# Substitutions in a minibinder against a deazaflavin-dependent oxidoreductase

The target was a nitroreductase family deazaflavin-dependent oxidoreductase from Chloroflexota, and the starting design was a helical minibinder of 77 residues.

Target sequence: MWYNPIIALILRSPLHGMLSSGIMVVTYIGRKSGRTISVPVSYVRDDEDGNVLWTTSLRKRTWWRNLRGEALVTLRLRGKNRPARAEALEDEDEVADALYYYLTLTPSFAKHFDVALDEEGEPVEEDLVRAAQKRVVVRFNLQ

Starting design: SIKERMAEIYAIREQIEDVMEKEGLKDEWNKVQEKALDMSAKDGAKLILKLVKKYEDKFPKKLYKKIKKLFEEIINN

Modelled complex:
Amino acid sequence: MWYNPIIALILRSPLHGMLSSGIMVVTYIGRKSGRTISVPVSYVRDDEDGNVLWTTSLRKRTWWRNLRGEALVTLRLRGKNRPARAEALEDEDEVADALYYYLTLTPSFAKHFDVALDEEGEPVEEDLVRAAQKRVVVRFNLQ
Amino acid sequence: SIKERMAEIYAIREQIEDVMEKEGLKDEWNKVQEKALDMSAKDGAKLILKLVKKYEDKFPKKLYKKIKKLFEEIINN
Repeated sequence: MWYNPIIALILRSPLHGMLSSGIMVVTYIGRKSGRTISVPVSYVRDDEDGNVLWTTSLRKRTWWRNLRGEALVTLRLRGKNRPARAEALEDEDEVADALYYYLTLTPSFAKHFDVALDEEGEPVEEDLVRAAQKRVVVRFNLQ
Repeated sequence: SIKERMAEIYAIREQIEDVMEKEGLKDEWNKVQEKALDMSAKDGAKLILKLVKKYEDKFPKKLYKKIKKLFEEIINN
């Protein structure tokens, strides 16, 4: 065999998807407490700008509220600490636009956000509007 | 597919977090996830499943079965 079958197996494994490239730890200063807070979050890397990472959260979570405006954070990303700027997008129209882009990067997540894909594979606009009522988007820019 | 499995894991982690937050166990949930990130995928899955089993009575039965099935597949493959 030309390719390395062990590497191919690892890359196709659910284990890889759970623990290897899709979860990072965001560390920031809590606005009320002044203390350092760390939260594990899932992320997707932007495919046009490798310095940009996207994550989503349910609006009811509290962690993203510390990232309103622009906040400096440290990301533990694939075992390394990286400084980044974080910005939480919470305006529903802005979130709907960001969720559209997020789902072009990761279409398989659509059903878990209750967003249908049309026959061309595009997220349905009405569903994006509803998803934006329940979710926020956080954008990270690696420094 | 691998992408569909990643999406299923993403969704299940949100559902676990709902339960852990409701029960006042969010800090323990976050700590276990941080520890699991420094482990192999198999050992990390074992650690998370151990936490979920510890609090089995806090989970809806349907959700608990779904979590157990998914994480046991990760552990056994």

All structures and effects on binding described here were computed, not measured.

The binder sat on the target through two helices. Helix 1 ran past the target's Ser108, Phe109 and His112, then presented Glu14, Glu17, Asp18 and Glu21 to a basic patch formed by the target's Lys60, Arg61 and Arg135. Helix 2 lay across strands bearing the target's Ile23, Val25 and Pro40, with binder Asp38 salt-bridged to target Arg76.

## Helix 1 and the loop after helix 2

The first variant was Lys3→Glu/Tyr10→Gln. Relative to the starting design, its predicted affinity was raised. Binder Tyr10 had rested against the target's Ser42, Phe109 and Phe113 and hydrogen-bonded to Thr56. The smaller Gln10 bonded to Ser42 and lay against Phe109 and His112. Binder Glu3 retained a hydrogen bond to target Ser108 and added packing there.

The pose shifted, taking binder Ala7 off target Ser108 and giving binder Glu14 packing and a hydrogen bond with target His112. Removing the bulky ring may have let the helix settle differently, but neither substitution was tested alone. This variant became the current lead.

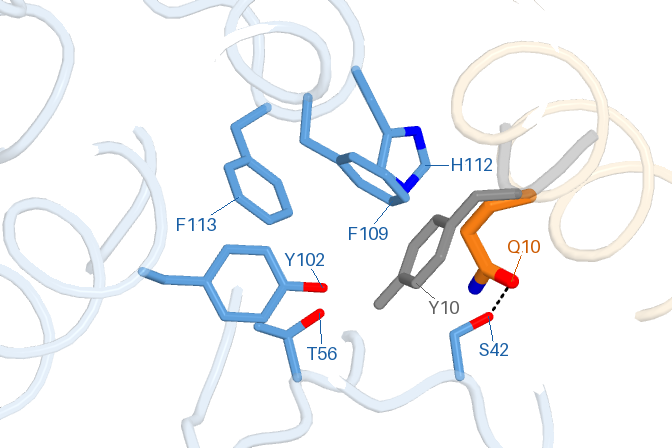
Tyr10→Gln near the target's Ser42, Thr56, Phe109 and His112, with the old side chain in gray, the new one in orange and target residues in blue. These views use one predicted model apiece and draw its polar contacts as dashes; the text follows the consensus of the predictions, so the two can differ.

Under Met39→Gln, the modelled interaction was strongly disfavoured. Binder Met39 had no consistent target contact, and Gln39 only grazed target Arg12, yet the binder adopted a different pose. The contacts did not explain so large a loss, though a hydrophobic residue may help hold this loop in shape.

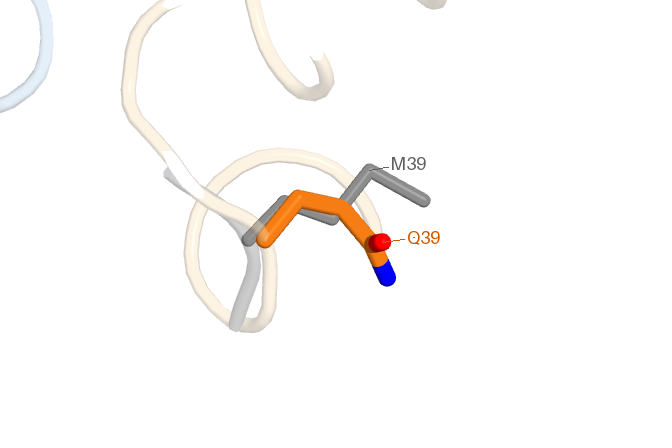
Met39→Gln, with the old binder superimposed on the new pose and no target residue near enough to draw.

The Ile9→Leu variant seemed, in the prediction, to bind less strongly than the current lead. Binder Ile9 had leaned on target Trp2, whereas Leu9 found no lasting partner. Since both are hydrophobic and equal in size, the difference probably lay in where the side chain branches.

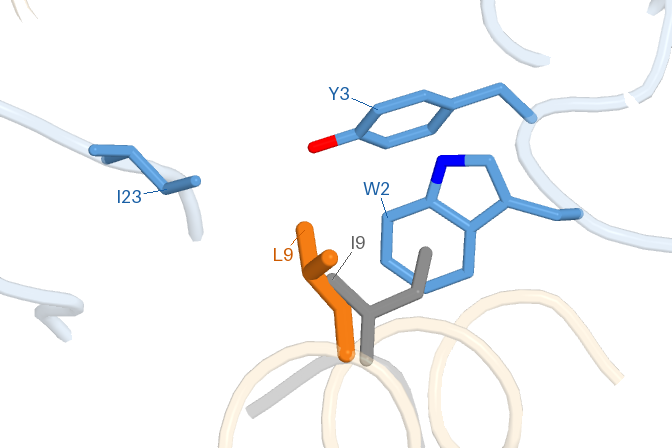
Ile9→Leu beside the target's Trp2, Tyr3 and Ile23.

With Met6→Gln/Asn77→Ser, the binder was expected to bind about as tightly as the current lead. Binder Met6 had only brushed the target's Ser21 and Phe109. Gln6 hydrogen-bonded to the serine and rested on the ring, without evident benefit. The binder's terminal residue had no regular target contact in either form.

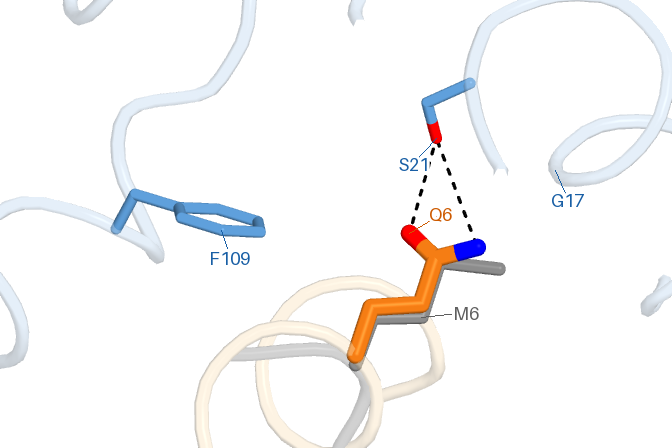
Met6→Gln beside the target's Gly17, Ser21 and Phe109.

With Glu14→Asp in place, the target was predicted to be engaged far worse. Binder Asp14 preserved the hydrogen bonds to the target's Arg61 and His112, but lost the salt bridge to Arg135 and the packing on Leu58 and His112. The charge was unchanged, which suggested that glutamate's extra methylene supplied essential reach.

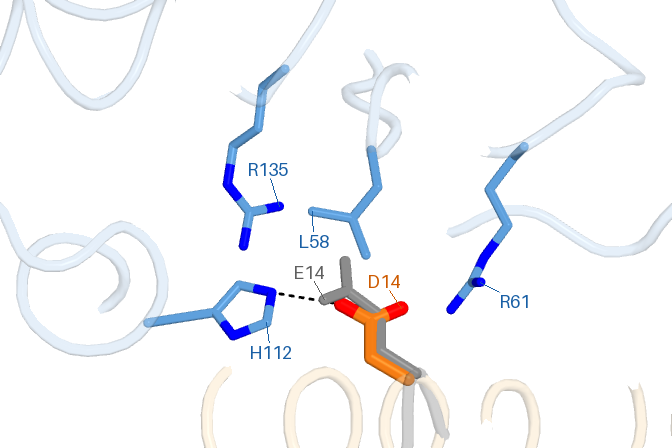
Glu14→Asp among the target's Leu58, Arg61, His112 and Arg135.

## Helix 2 and position 6 of helix 1

Next came Met6→Gln/Asp27→Glu, which neither raised nor lowered the predicted affinity appreciably. The pose shifted, and binder Gln6 lay against the target's Pro14 and Phe109 with no bond to Ser21. Binder position 27 made no persistent contact with either acid.

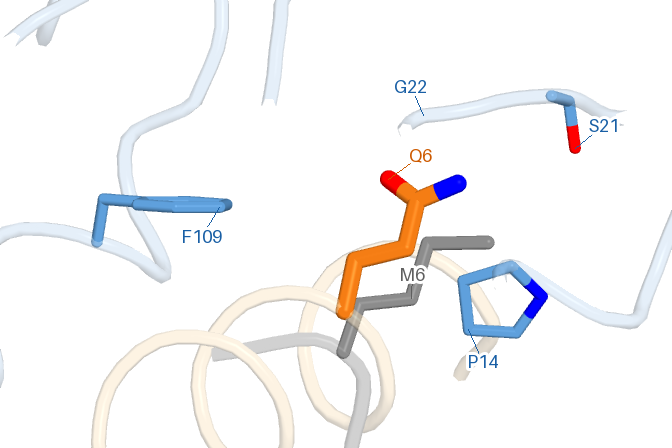
Met6→Gln near the target's Pro14, Ser21, Gly22 and Phe109.

Under Glu34→Phe, the computed interaction was disfavoured. Binder Glu34 had touched target Val25, and the ring extended this contact to Ser38, Val39 and Pro40. However, binder Asn30 lost its own packing on target Pro40. The ring may have crowded the site, gaining surface at a neighbour's expense.

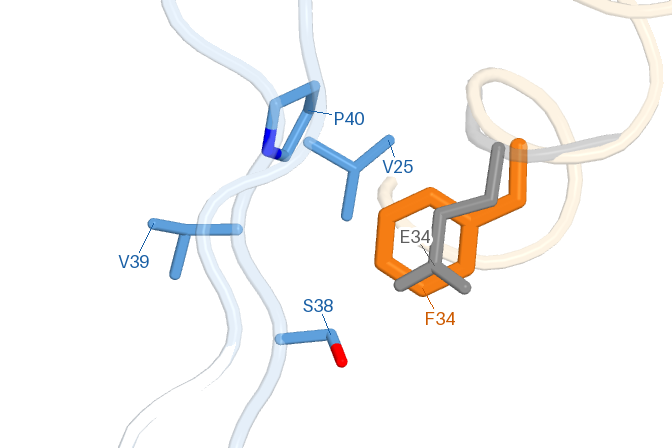
Glu34→Phe over the target's Val25, Ser38, Val39 and Pro40.

The Glu34→Ile variant appeared in the model to bind more strongly than the current lead. Binder Ile34 sat against the target's Val25 and Ser38, while binder Asn30 stayed on Pro40. A compact hydrophobic side chain plausibly suited the valine better than a charged one, without the bulk of phenylalanine. It was carried forward, making Lys3→Glu/Tyr10→Gln/Glu34→Ile the current lead.

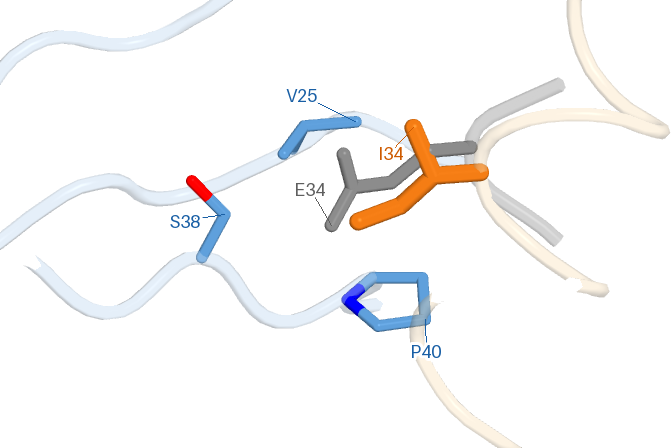
Glu34→Ile over the target's Val25, Ser38 and Pro40.

With Met6→Gln/Asp38→Glu, binding was expected to be about as tight as before. In the current lead, binder Met6 covered the target's Ser21, Gly22 and Phe109, of which Gln6 kept only Phe109. Binder Glu38 maintained the salt bridge to target Arg76, so either acid could reach. New contacts from binder Ile9 to target Leu19 and binder Leu37 to target Ser20 brought no net gain.

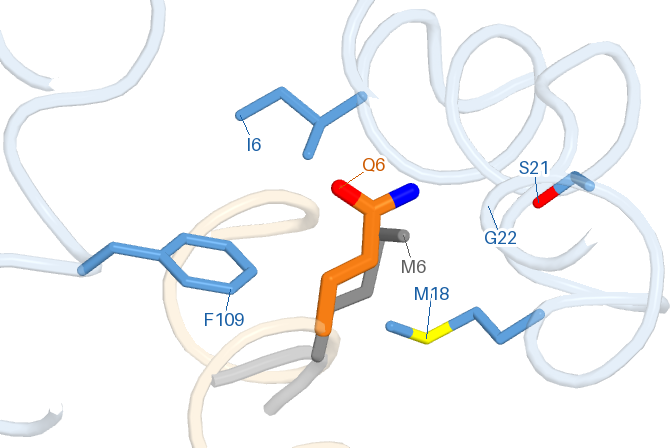
Met6→Gln near the target's Met18, Ser21, Gly22 and Phe109.

With Met6→Gln alone in place, the target was modelled as engaged about as well as by the current lead. Binder Gln6 stayed on target Phe109 and exchanged packing on Ser21 and Gly22 for a hydrogen bond to Ser21, apparently an even trade.

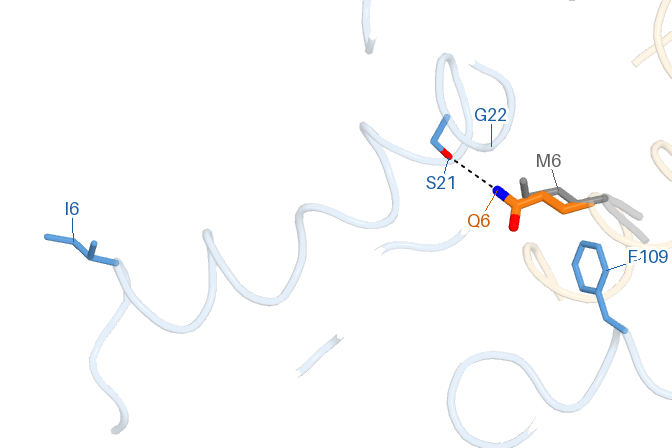
Met6→Gln beside the target's Ile6, Ser21, Gly22 and Phe109.

## Around the loop and the basic patch

For Met39→Phe/Ala41→Lys, predicted affinity was essentially level with the current lead. Neither binder position held a steady target contact before or after, although binder Ile2 picked up packing on target Met18. Set beside Met39→Gln, this was consistent with a preference for hydrophobic residues at position 39.

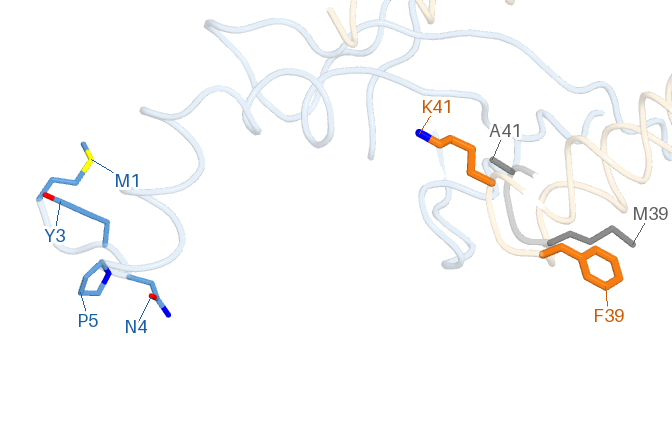
Met39→Phe and Ala41→Lys, shown with the target's Met1, Tyr3, Asn4 and Pro5.

Under Glu17→Gly/Asn30→Asp, the predicted interaction was heavily disfavoured. Binder Glu17 had both lain against target Arg61 and formed a salt bridge with it, whereas Gly17 scarcely reached it. Binder Asp30 remained on target Pro40, and the pose shifted. The lost charge pair and glycine's tendency to weaken helices were likely causes, but a cost from Asp30 could not be excluded.

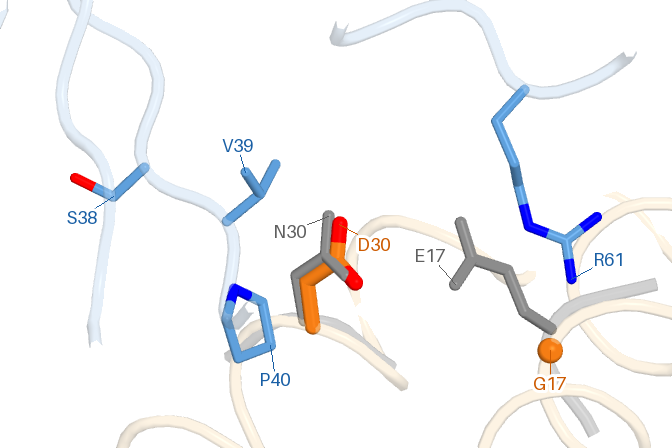
Glu17→Gly and Asn30→Asp, shown with the target's Ser38, Val39, Pro40 and Arg61.

The Lys26→Gln/Ser40→Asn variant seemed, as computed, to bind about as strongly as the current lead. Binder Gln26 gave up the hydrogen bond from Lys26 to target Thr62, suggesting that this bond contributed little. Neither serine nor asparagine at binder position 40 touched the target consistently.

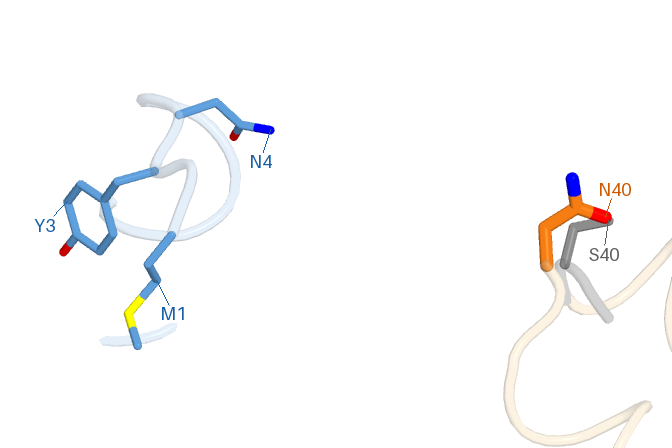
Ser40→Asn near the target's Met1, Tyr3 and Asn4.

With Glu21→Leu/Ser40→Leu, the binder was expected to bind much less tightly. Binder Leu21 still lay against target Arg61 but could not form the salt bridge. Binder Leu40 met target Arg12, and the pose shifted. Each leucine thus faced an arginine whose charge it could not complement, although their separate effects were unresolved.

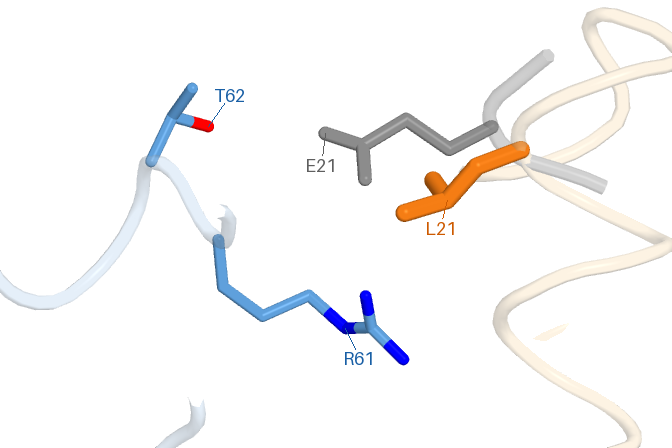
Glu21→Leu beside the target's Arg61 and Thr62.

## Binder positions 6 and 27

With Met6→Val in place, the target was predicted to be engaged about as well as by the current lead. The pose shifted, and the shorter binder Val6 kept target Phe109 while losing Ser21 and Gly22. As with glutamine, those two contacts appeared dispensable.

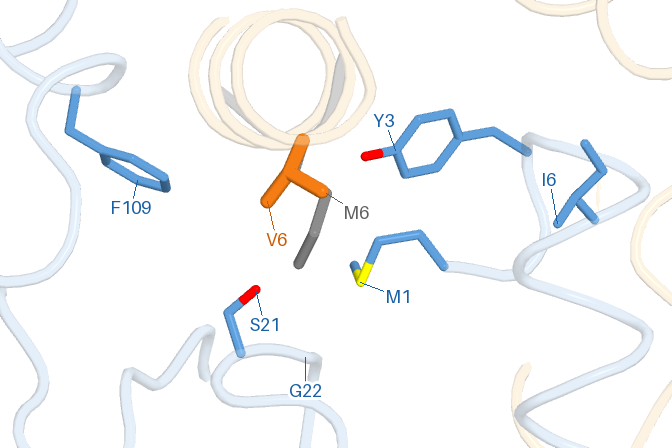
Met6→Val near the target's Ser21, Gly22 and Phe109.

Asp27→Glu on its own left the predicted affinity about where it was. Neither acid at this binder position made a stable target contact, so the added length probably had nothing to act on.

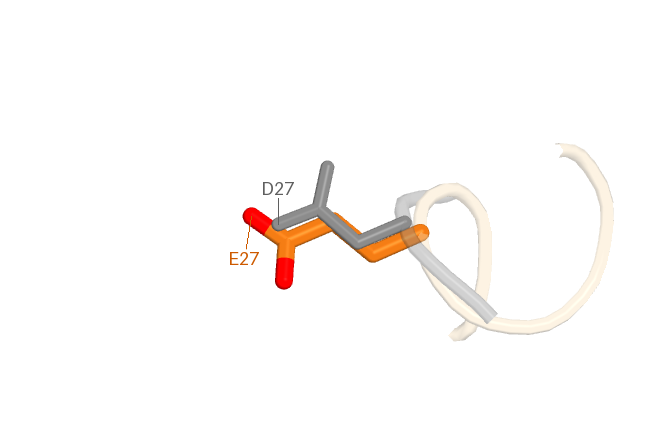
Asp27→Glu, with no target residue near enough to draw.

## The resulting interface

The best design overall was Lys3→Glu/Tyr10→Gln/Glu34→Ile. It was predicted to bind far better than the starting design, and its interface was modelled with confidence.

Final design: SIEERMAEIQAIREQIEDVMEKEGLKDEWNKVQIKALDMSAKDGAKLILKLVKKYEDKFPKKLYKKIKKLFEEIINN

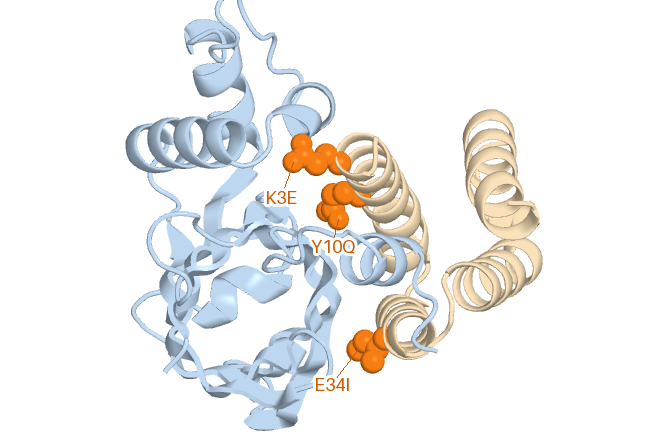
The final complex, with the target in pale blue, the binder in pale orange and the side chains that differ from the start as orange spheres.

Against this target, the predictions favoured an acidic stretch of helix facing Lys60, Arg61 and Arg135. The clearest requirement was glutamate at binder position 14, long enough to reach target Arg135 while contacting Leu58 and His112. Binder Glu17, Asp18 and Glu21 completed the charge pairing. Variants removing Glu17 or Glu21 fared far worse, though each carried a second substitution.

Elsewhere, the predictions favoured fit over bulk. Binder Gln10 beside the target's Phe109 and His112 was preferred together with Glu3 at Ser108. Isoleucine suited binder position 9, and also position 34 over target Val25, where it left room for binder Asn30 on Pro40. Either acid served at binder position 38 opposite target Arg76, while positions 6 and 27 tolerated every replacement tried.

On these predictions, the changes to avoid in the binder were shortening Glu14, neutralising the acids facing target Arg61, leucine at position 9, phenylalanine at 34 and glutamine at 39.